# A nanobody against an IDEAL domain-containing protein

An aspartate projects from a short helix of the target, an IDEAL domain-containing protein from Exiguobacterium. A run of methionines lies just before it, and a leucine, a serine and a loop with accessible backbone follow.

Target sequence: MTERKQRFLRRILTYYTLKRRESKWIIDYWLRNDSKLEQVHFVQNAMFAPKAMIITTYGFDADPFLFKKGEVKTTDPEKAYHDIRLTDEPLYIELNFQGMMMDDEYLSLLEENPFRPEVAVEPKLADAAMNFIAATVNRQEEERLVRLIDEALDARDKHRFQSLSDELRIIRSQL

Starting nanobody: DVQLQASGGGSVQAGGSLRLSCVASQNILTIIAMGWYRQVPGSQRERVALIFRTRLYYAGSVEGRFTISRDNAKNSIYLQMNNLKPEDSAVYYCRAFKGGGYWGQGTQVTVSS

Structure prediction before any mutation:
Amino acid sequence: MTERKQRFLRRILTYYTLKRRESKWIIDYWLRNDSKLEQVHFVQNAMFAPKAMIITTYGFDADPFLFKKGEVKTTDPEKAYHDIRLTDEPLYIELNFQGMMMDDEYLSLLEENPFRPEVAVEPKLADAAMNFIAATVNRQEEERLVRLIDEALDARDKHRFQSLSDELRIIRSQL
Amino acid sequence: DVQLQASGGGSVQAGGSLRLSCVASQNILTIIAMGWYRQVPGSQRERVALIFRTRLYYAGSVEGRFTISRDNAKNSIYLQMNNLKPEDSAVYYCRAFKGGGYWGQGTQVTVSS
Repeated sequence: MTERKQRFLRRILTYYTLKRRESKWIIDYWLRNDSKLEQVHFVQNAMFAPKAMIITTYGFDADPFLFKKGEVKTTDPEKAYHDIRLTDEPLYIELNFQGMMMDDEYLSLLEENPFRPEVAVEPKLADAAMNFIAATVNRQEEERLVRLIDEALDARDKHRFQSLSDELRIIRSQL
Repeated sequence: DVQLQASGGGSVQAGGSLRLSCVASQNILTIIAMGWYRQVPGSQRERVALIFRTRLYYAGSVEGRFTISRDNAKNSIYLQMNNLKPEDSAVYYCRAFKGGGYWGQGTQVTVSS
């Protein structure tokens, strides 16, 4: 596991540029310290975790850097670097980079975020919250698919039209 | 750990259709992403299609011909393969991503001219 994290992070530093240059100090530190890197967990929605970090590369529209420890937050990677060196705690990181959903190595490193709010709520209330979140996400995806279907019709591309229509059917079945 | 069982492979003439199925051992709503991959002898496995939450991704070589879908009640994903070509012949694998990447056993698809 740590070796896979190292390979992935080296590839990120090779092919991407971090929006905050100083965030490289943190990644370089992890690459030199296996025990620390083993405590780093790649997740989505890291800010739900009690100790969390966001690192973002150019080409992705998200916060350049954010570090949270309990109720304390900072946008300064240097302060985060000093804390990480001095503590031995699980750290949950949201790494944002262009093409991440097409990156099998990253997908294999992703873990479930145990701090997601839907876990600790009454079943009926959790279902309602999940339906609202799913409907919002699916509505945005539905709008994207409708635009692409219109483009396929304008181009008279029957195969693309059929493929996009099938995707739309899936999204609408989840609303 | 996620266990996956793929099925539905077989032989078909060019222009034909096949539908692959993959059943997961866990609730697929808790799985980060699932997809279909294929491999010809002597080559690395290539991703054909992926479902990530509600987003769908396809390899360029199959776009417009293949459709990935999900049935949450059956803990299954599917690959509908239409207008099959001889170059689609391969062993097809499903994969699930949940704190690691897990592979199903392959199912052979053979498309004859």

All structures here are computational predictions, and each outcome comes from evaluating the modelled interface, not from experiment. Residues are numbered sequentially along each chain, not by an antibody scheme.

The aspartate is target D104. In the starting design, the initial running best, it forms salt bridges with binder R47 (framework) and R95 (CDR3) and a hydrogen bond with framework Y37, while F97 of CDR3 rests against it. The binder's CDR2 covers target M101 and M102.

## CDR2 and the helix around target D104

Trial 1 makes the CDR2 mutations F52->Y + Y57->V. Binder F52 lies against target M101 and L107, and binder Y57 against target M102. Predicted binding is about the same, so the running best stays. Y52 keeps its packing and adds a hydrogen bond to target Q44, while V57 touches target M101 and M102 in a shifted pose. The new hydrogen bond may only repay the cost of taking polar groups out of water.

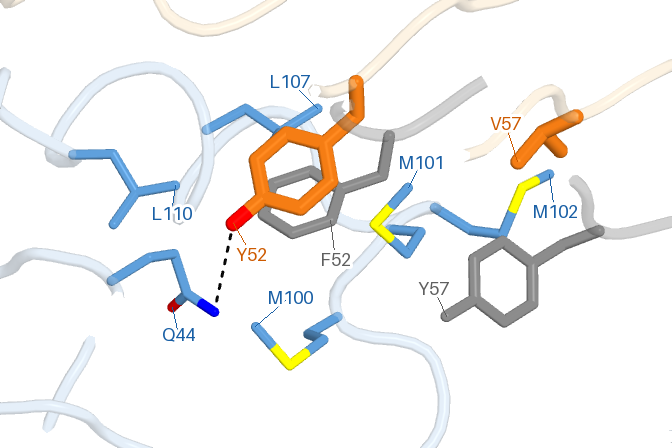
F52->Y + Y57->V beside target Q44, M101, M102 and L107, with old side chains gray, new ones orange and target residues blue. The close-ups each come from a single predicted structure, whose polar contacts are dashed; a bond that most other predictions lack is treated as absent in the text.

Trial 2 is T54->H + F97->N. In CDR2, T54 contacts target I171, while binder F97 spans target D104, L107 and S108. The pair is predicted to impair binding severely and is dropped. The variant has no reliable placement, so its contacts cannot be read. A small polar amide probably cannot cover the helix as the ring does, although the larger side chain at 54 may contribute.

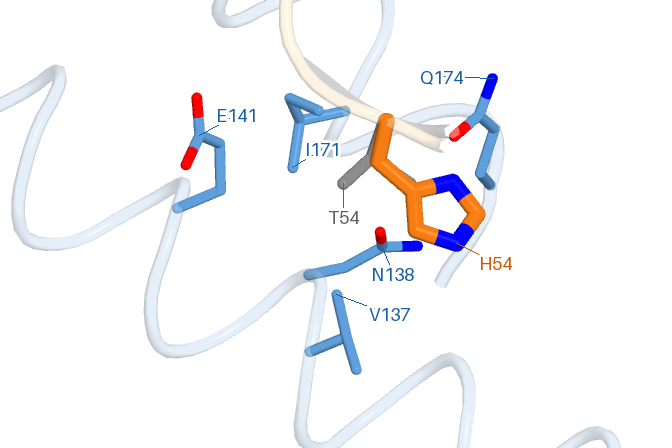
T54->H laid onto the earlier pose, near target N138, E141 and I171.

Trial 3 combines F52->V + L56->Y + R95->Y. Binder F52 sits on target M101 and L107, L56 in CDR2 grazes target I170, and binder R95 pairs with target D104. A large impairment of binding is predicted, and nothing is kept. No dependable pose emerges. Tyrosine cannot replace the arginine's charge, and valine may be too short to fill the space at 52, but the mutations are not separated.

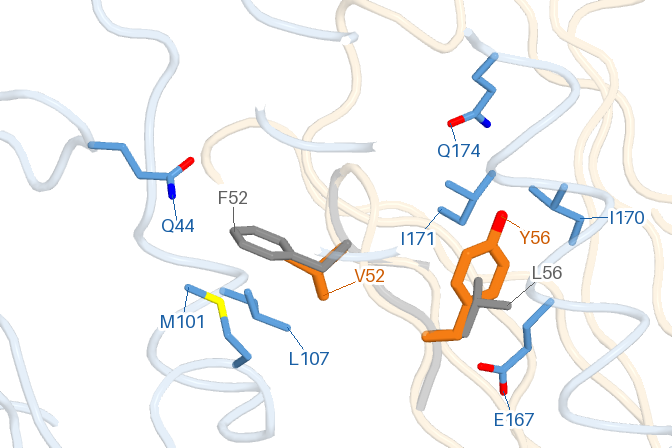
F52->V + L56->Y superimposed on the earlier pose, with target M101, L107, E167 and I170.

Trial 4 tries L56->V + G100->T. Binder L56 is in marginal contact with target I170, and G100 in CDR3 makes a backbone-to-backbone hydrogen bond with target S108. Predicted binding hardly moves, and the running best is unchanged. The pose shifts and V56 has no steady partner, but T100 preserves the bond to target S108. That bond uses main-chain atoms, which probably explains why it survives an added side chain.

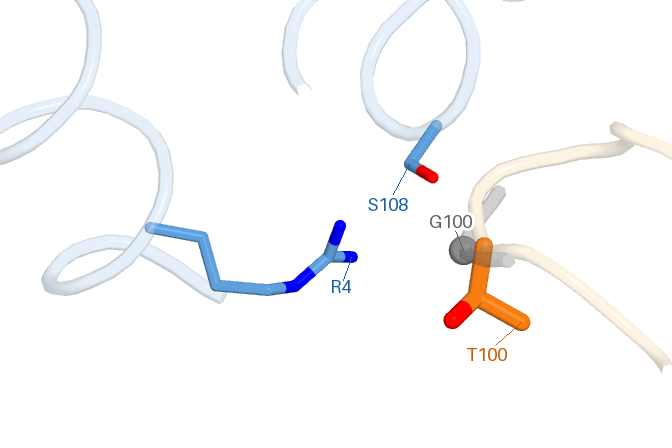
G100->T next to target R4 and S108.

Trial 5 exchanges aromatics with Y57->F + F97->Y. The old rings lie on target M102 and on target D104, L107 and S108, respectively. The exchange is predicted to leave binding much as it was and is not carried forward. F57 touches target M101 and M102, and Y97 retains the helix packing while hydrogen bonding to target D104.

As the pose adjusts, binder R95 gains a hydrogen bond to target S108. However, target D104 loses its salt bridge with binder R47 and its packing with binder Y37, and binder G99 loses its backbone bond to target L110. Gains and losses appear to cancel.

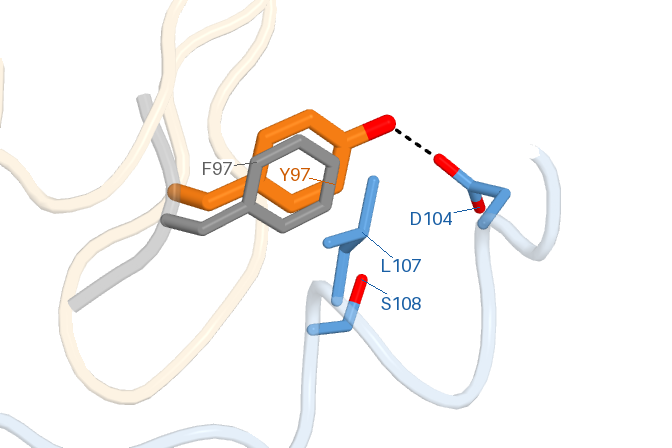
F97->Y against target D104, L107 and S108.

## CDR3 along target L107 and S108

Trial 6 is F97->Y + G100->N, changing the ring over target D104, L107 and S108 and the glycine bonded to target S108. Computed binding stays level, so the starting design remains the running best. Binder N100 keeps the backbone bond. As in trial 5, Y97 hydrogen bonds to target D104 and binder R95 to target S108, while the framework's R47 salt bridge and Y37 packing disappear. The repetition suggests that the added hydroxyl rearranges the aspartate's partners without net benefit.

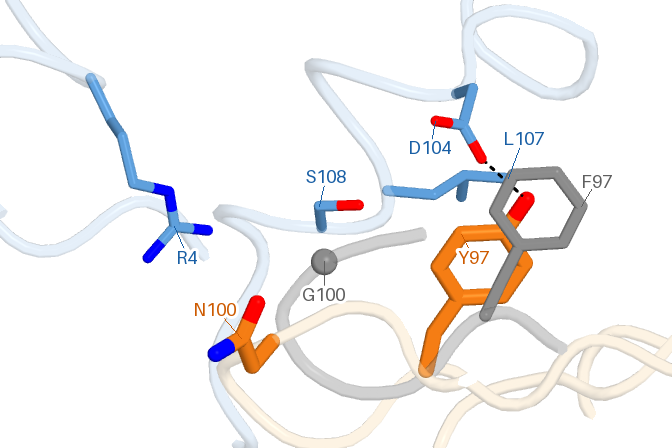
F97->Y + G100->N with target R4, D104, L107 and S108.

Trial 7, F97->I + G100->N, replaces the same helix-covering ring and the same glycine at target S108. This is predicted to impair binding greatly, and it is discarded. No trustworthy pose is found. The variant differs from that of trial 6 only at binder position 97, which points to the isoleucine. Hydrophobicity alone seems insufficient here: a flat ring can probably lie along the helix in a way that a branched chain cannot.

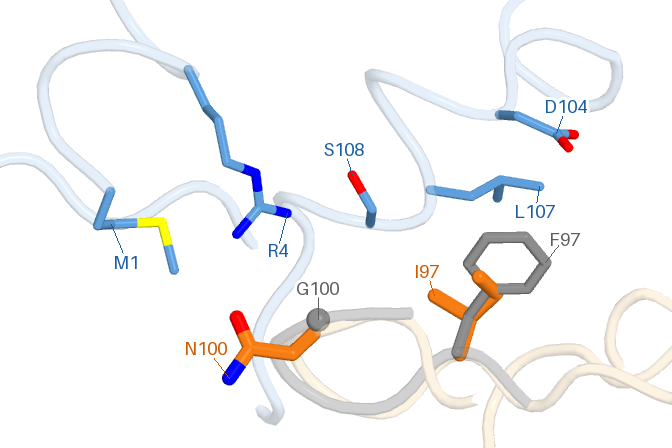
F97->I + G100->N laid onto the earlier pose, beside target R4, D104, L107 and S108.

Trial 8 makes T54->Y + F97->R. Binder T54 rests on target I171, and binder F97 on the helix around target L107. Predicted binding is heavily impaired, and neither mutation is retained. The model cannot settle on an orientation. Arginine could in principle pair with target D104, but binder R47 and R95 already do, so it may crowd positive charge while giving up the ring. Bulk at 54 is another possible cause.

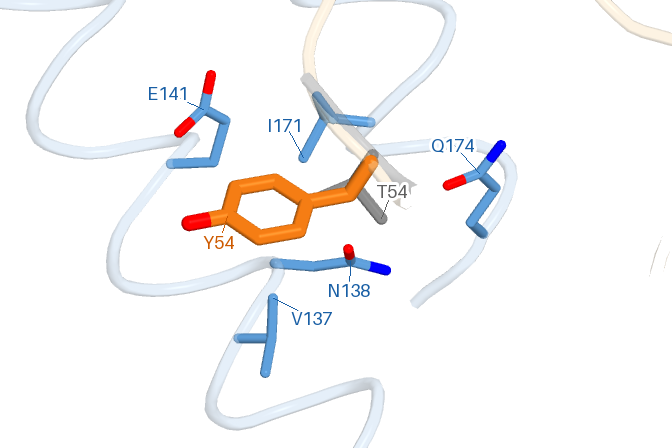
T54->Y placed on the earlier pose, near target N138, E141, I171 and Q174.

Trial 9 is R55->H + R95->H + F97->R. In CDR2, R55 just reaches target E141, while binder R95 and F97 meet target D104 through charge and packing. Together the mutations are predicted to impair binding sharply, and they are set aside. The pose is too uncertain to interpret. Histidine is mostly uncharged at neutral pH, and an arginine at 97 apparently cannot make up for losing both the original salt bridge and the ring.

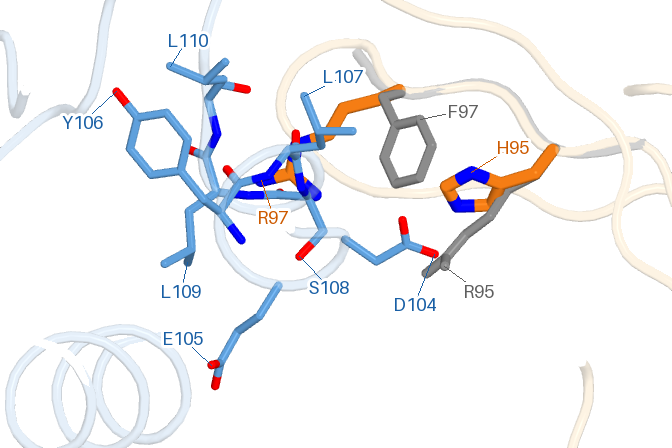
R95->H + F97->R overlaid on the earlier pose, along target D104 through L110.

Trial 10 pairs F97->Y + G100->P. The phenylalanine covers the helix at target D104, L107 and S108, and the glycine bonds to the backbone of target S108. The prediction is impaired binding, so the running best stands. No pose is well defined. Since Y97 is tolerated in trials 5 and 6, proline is the likely cause. It lacks a backbone NH and restricts the loop's shape, either of which could disrupt the bond to target S108.

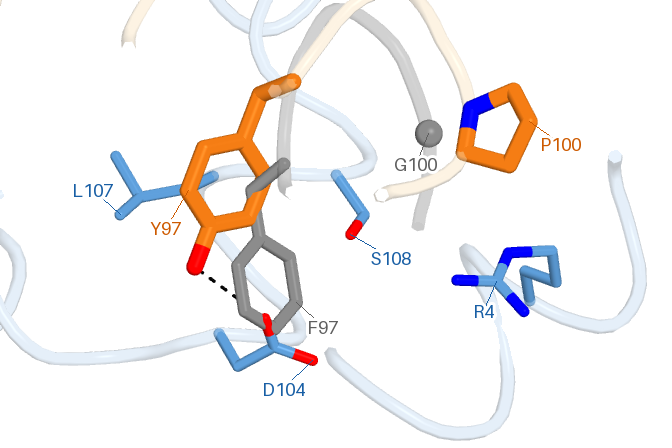
F97->Y + G100->P near target R4, D104, L107 and S108.

## Target M102 and the neighbouring helix

Trial 11 introduces Y57->L + R95->Y + F97->V. The old residues supply packing on target M102, a salt bridge to target D104 and cover for target L107 and S108. Binding is predicted to be severely impaired, and the set is dropped. The variant finds no reliable position on the target. Losing charge and ring together in CDR3 is the likeliest explanation, given that binder position 57 has accepted both valine and phenylalanine.

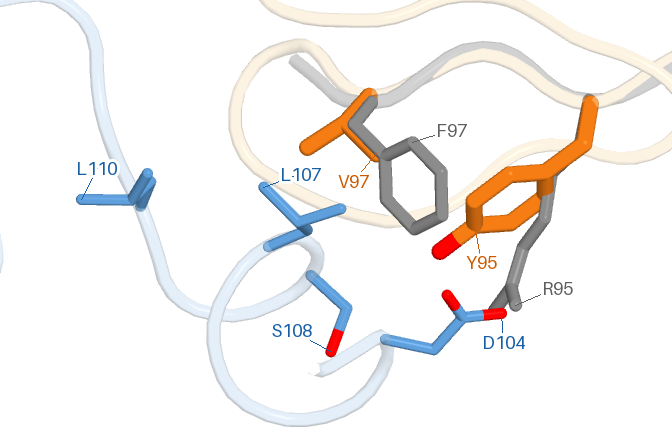
R95->Y + F97->V laid onto the earlier pose, with target D104, L107, S108 and L110.

Trial 12 is Y57->S + Y58->L in CDR2. Binder Y57 leans on target M102, whereas its neighbour Y58 has no consistent target contact. Little change in binding is predicted, and the running best holds. S57 only brushes target M102, L58 remains unengaged, and the shifted pose brings binder D71 near the like-charged target D127. Even serine is tolerated at 57, so the ring there probably contributes little.

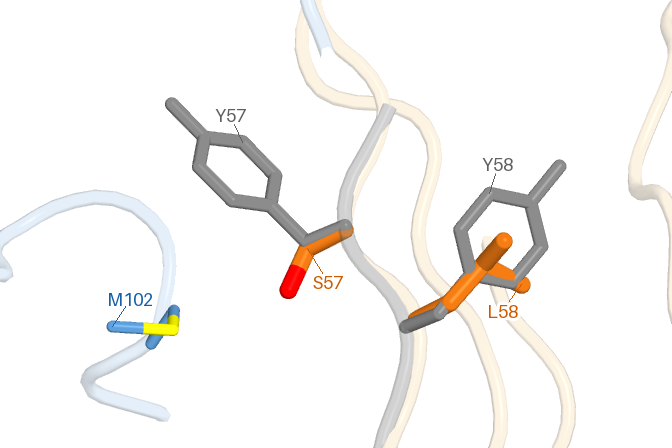
Y57->S + Y58->L beside target M102, with the old binder laid onto the new pose.

Trial 13 makes L56->I + F97->Q. Binder L56 skims target I170, and binder F97 lies across target D104, L107 and S108. The pair is predicted to impair binding strongly and is not kept. Without a dependable pose, no new contacts can be assigned. The mutation at 56 is conservative, and valine is tolerated there, so loss of the aromatic ring is again the more plausible cause.

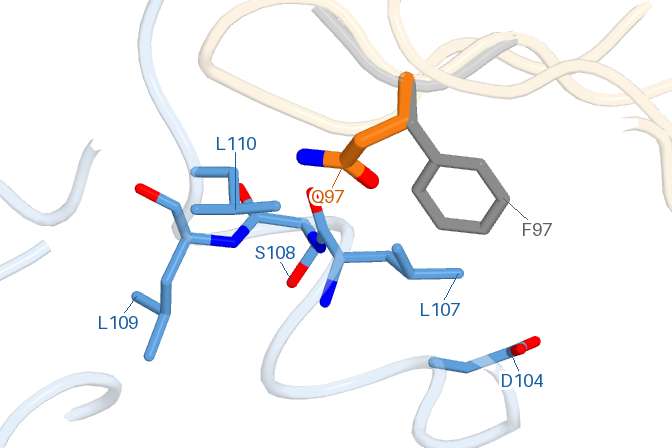
F97->Q superimposed on the earlier pose, against target D104, L107 and S108.

## The loop at target L110 and the patch around target M101

Trial 14 changes adjacent CDR3 glycines with G99->N + G100->N. Their backbones hydrogen bond to those of target L110 and S108, respectively. This is predicted to improve binding, and both mutations enter the running best.

In the shifted pose, N100 keeps its bond to target S108. N99 makes only glancing contacts with target M1, R4, S108 and L110 to E112, and binder R53 now rests against target R116. These contacts do not clearly explain the gain. Replacing flexible glycines may reduce the cost of ordering the loop, though neither mutation is tested alone.

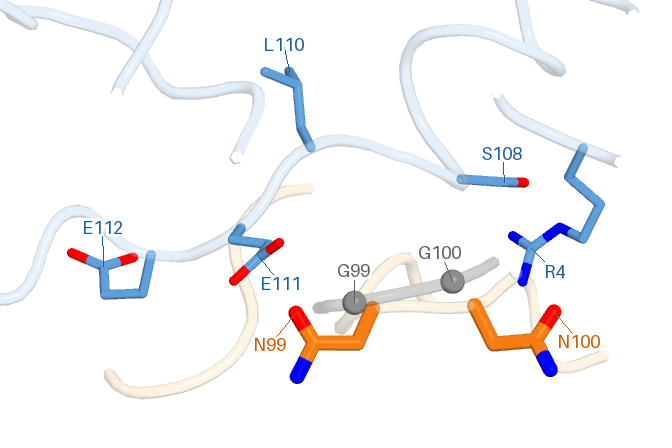
G99->N + G100->N beside target R4, S108, L110, E111 and E112.

Trial 15 applies L50->W + Y58->V + N99->K to the new running best. Here L50 in CDR2 contacts target L107, binder Y58 has no steady partner, and binder N99 lightly touches the target's N-terminus and the stretch from S108 to E112. The combination is predicted to impair binding, so the trial 14 design stays.

W50 hydrogen bonds to the backbone of target M101 and lies on target M102. K99 makes a backbone bond with target L110 and touches target E111, while V58 remains free. The pose moves, bringing binder A33 onto target L107 and binder R55 onto target M101. Binder R47 loses a hydrogen bond to the backbone of target M101, and binder R53 loses its packing on target R116. The bulky indole may displace R47, but the contacts do not single out a cause.

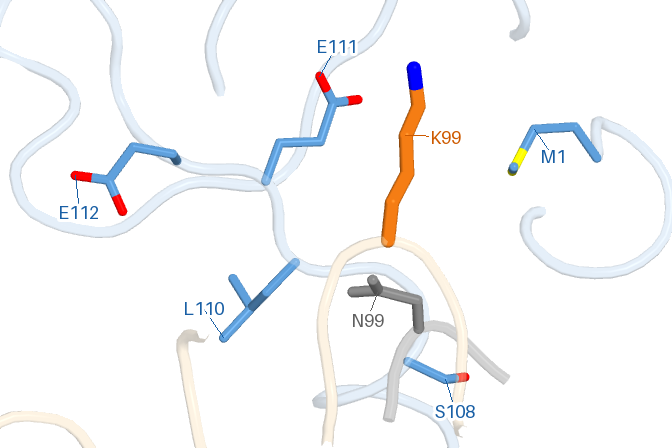
N99->K near target M1, S108, L110, E111 and E112.

Trial 16 is I32->N + F52->L + R53->G. In CDR1, I32 lies against target L110 and E111. In CDR2, F52 contacts target Q44, M101, L107 and L110, and binder R53 sits against the like-charged target R116. Binding is predicted to improve, and this becomes the running best.

N32 hydrogen bonds to the backbone of target L110 and E111 while still touching L110. L52 fits among target Q44, M100, M101 and L107, and G53 makes no stable contact. The backbone of binder L29 gains a hydrogen bond to target R116, binder L50 moves from target L107 to M101, and binder R55 reaches target F60. Satisfying exposed backbone, refitting the hydrophobic patch and removing charge repulsion could each help, and their shares are unresolved.

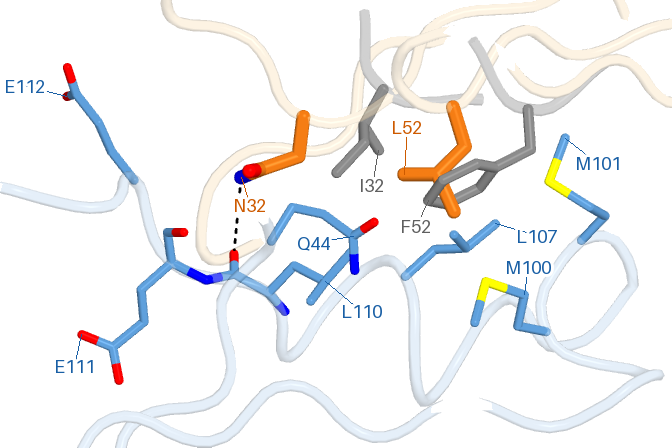
I32->N + F52->L with target Q44, M100, M101, L107, L110 and E111.

## The interface as a whole

The best design overall comes from trial 16 and carries I32->N + F52->L + R53->G + G99->N + G100->N. Together these are predicted to improve binding greatly over the start, although confidence in the modelled interface is only moderate.

Final sequence: DVQLQASGGGSVQAGGSLRLSCVASQNILTINAMGWYRQVPGSQRERVALILGTRLYYAGSVEGRFTISRDNAKNSIYLQMNNLKPEDSAVYYCRAFKNNGYWGQGTQVTVSS

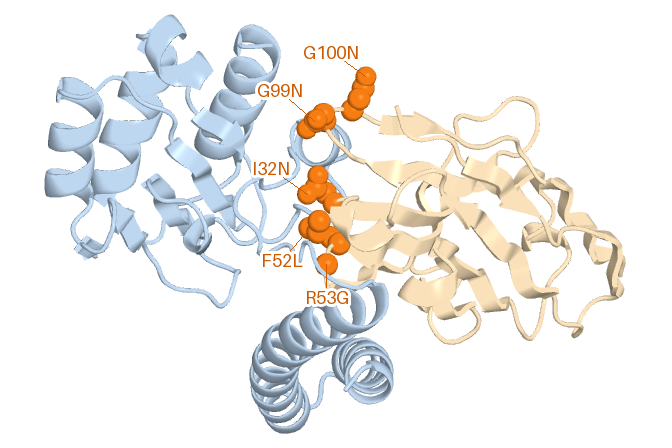
The whole final complex, with the target pale blue, the binder pale orange and side chains that differ from the start as orange spheres.

The predictions favor a binder that surrounds target D104 with Y37, R47 and R95 and lays an aromatic ring from position 97 over target L107 and S108. Phenylalanine or tyrosine serves there. Every variant with a non-aromatic residue at 97, or without R95, has far weaker predicted binding, though each also carries other mutations.

Along target S108 to E111, the models favor hydrogen bonds to backbone, supplied in the final design by binder N32 and the main chain of binder N99 and N100. Near target M101 they favor a sizeable, largely hydrophobic side chain at binder position 52, either leucine or an aromatic, while position 57 is permissive. They argue against proline at binder position 100 and, more tentatively, against tryptophan at 50 or a positive charge at 53 beside target R116.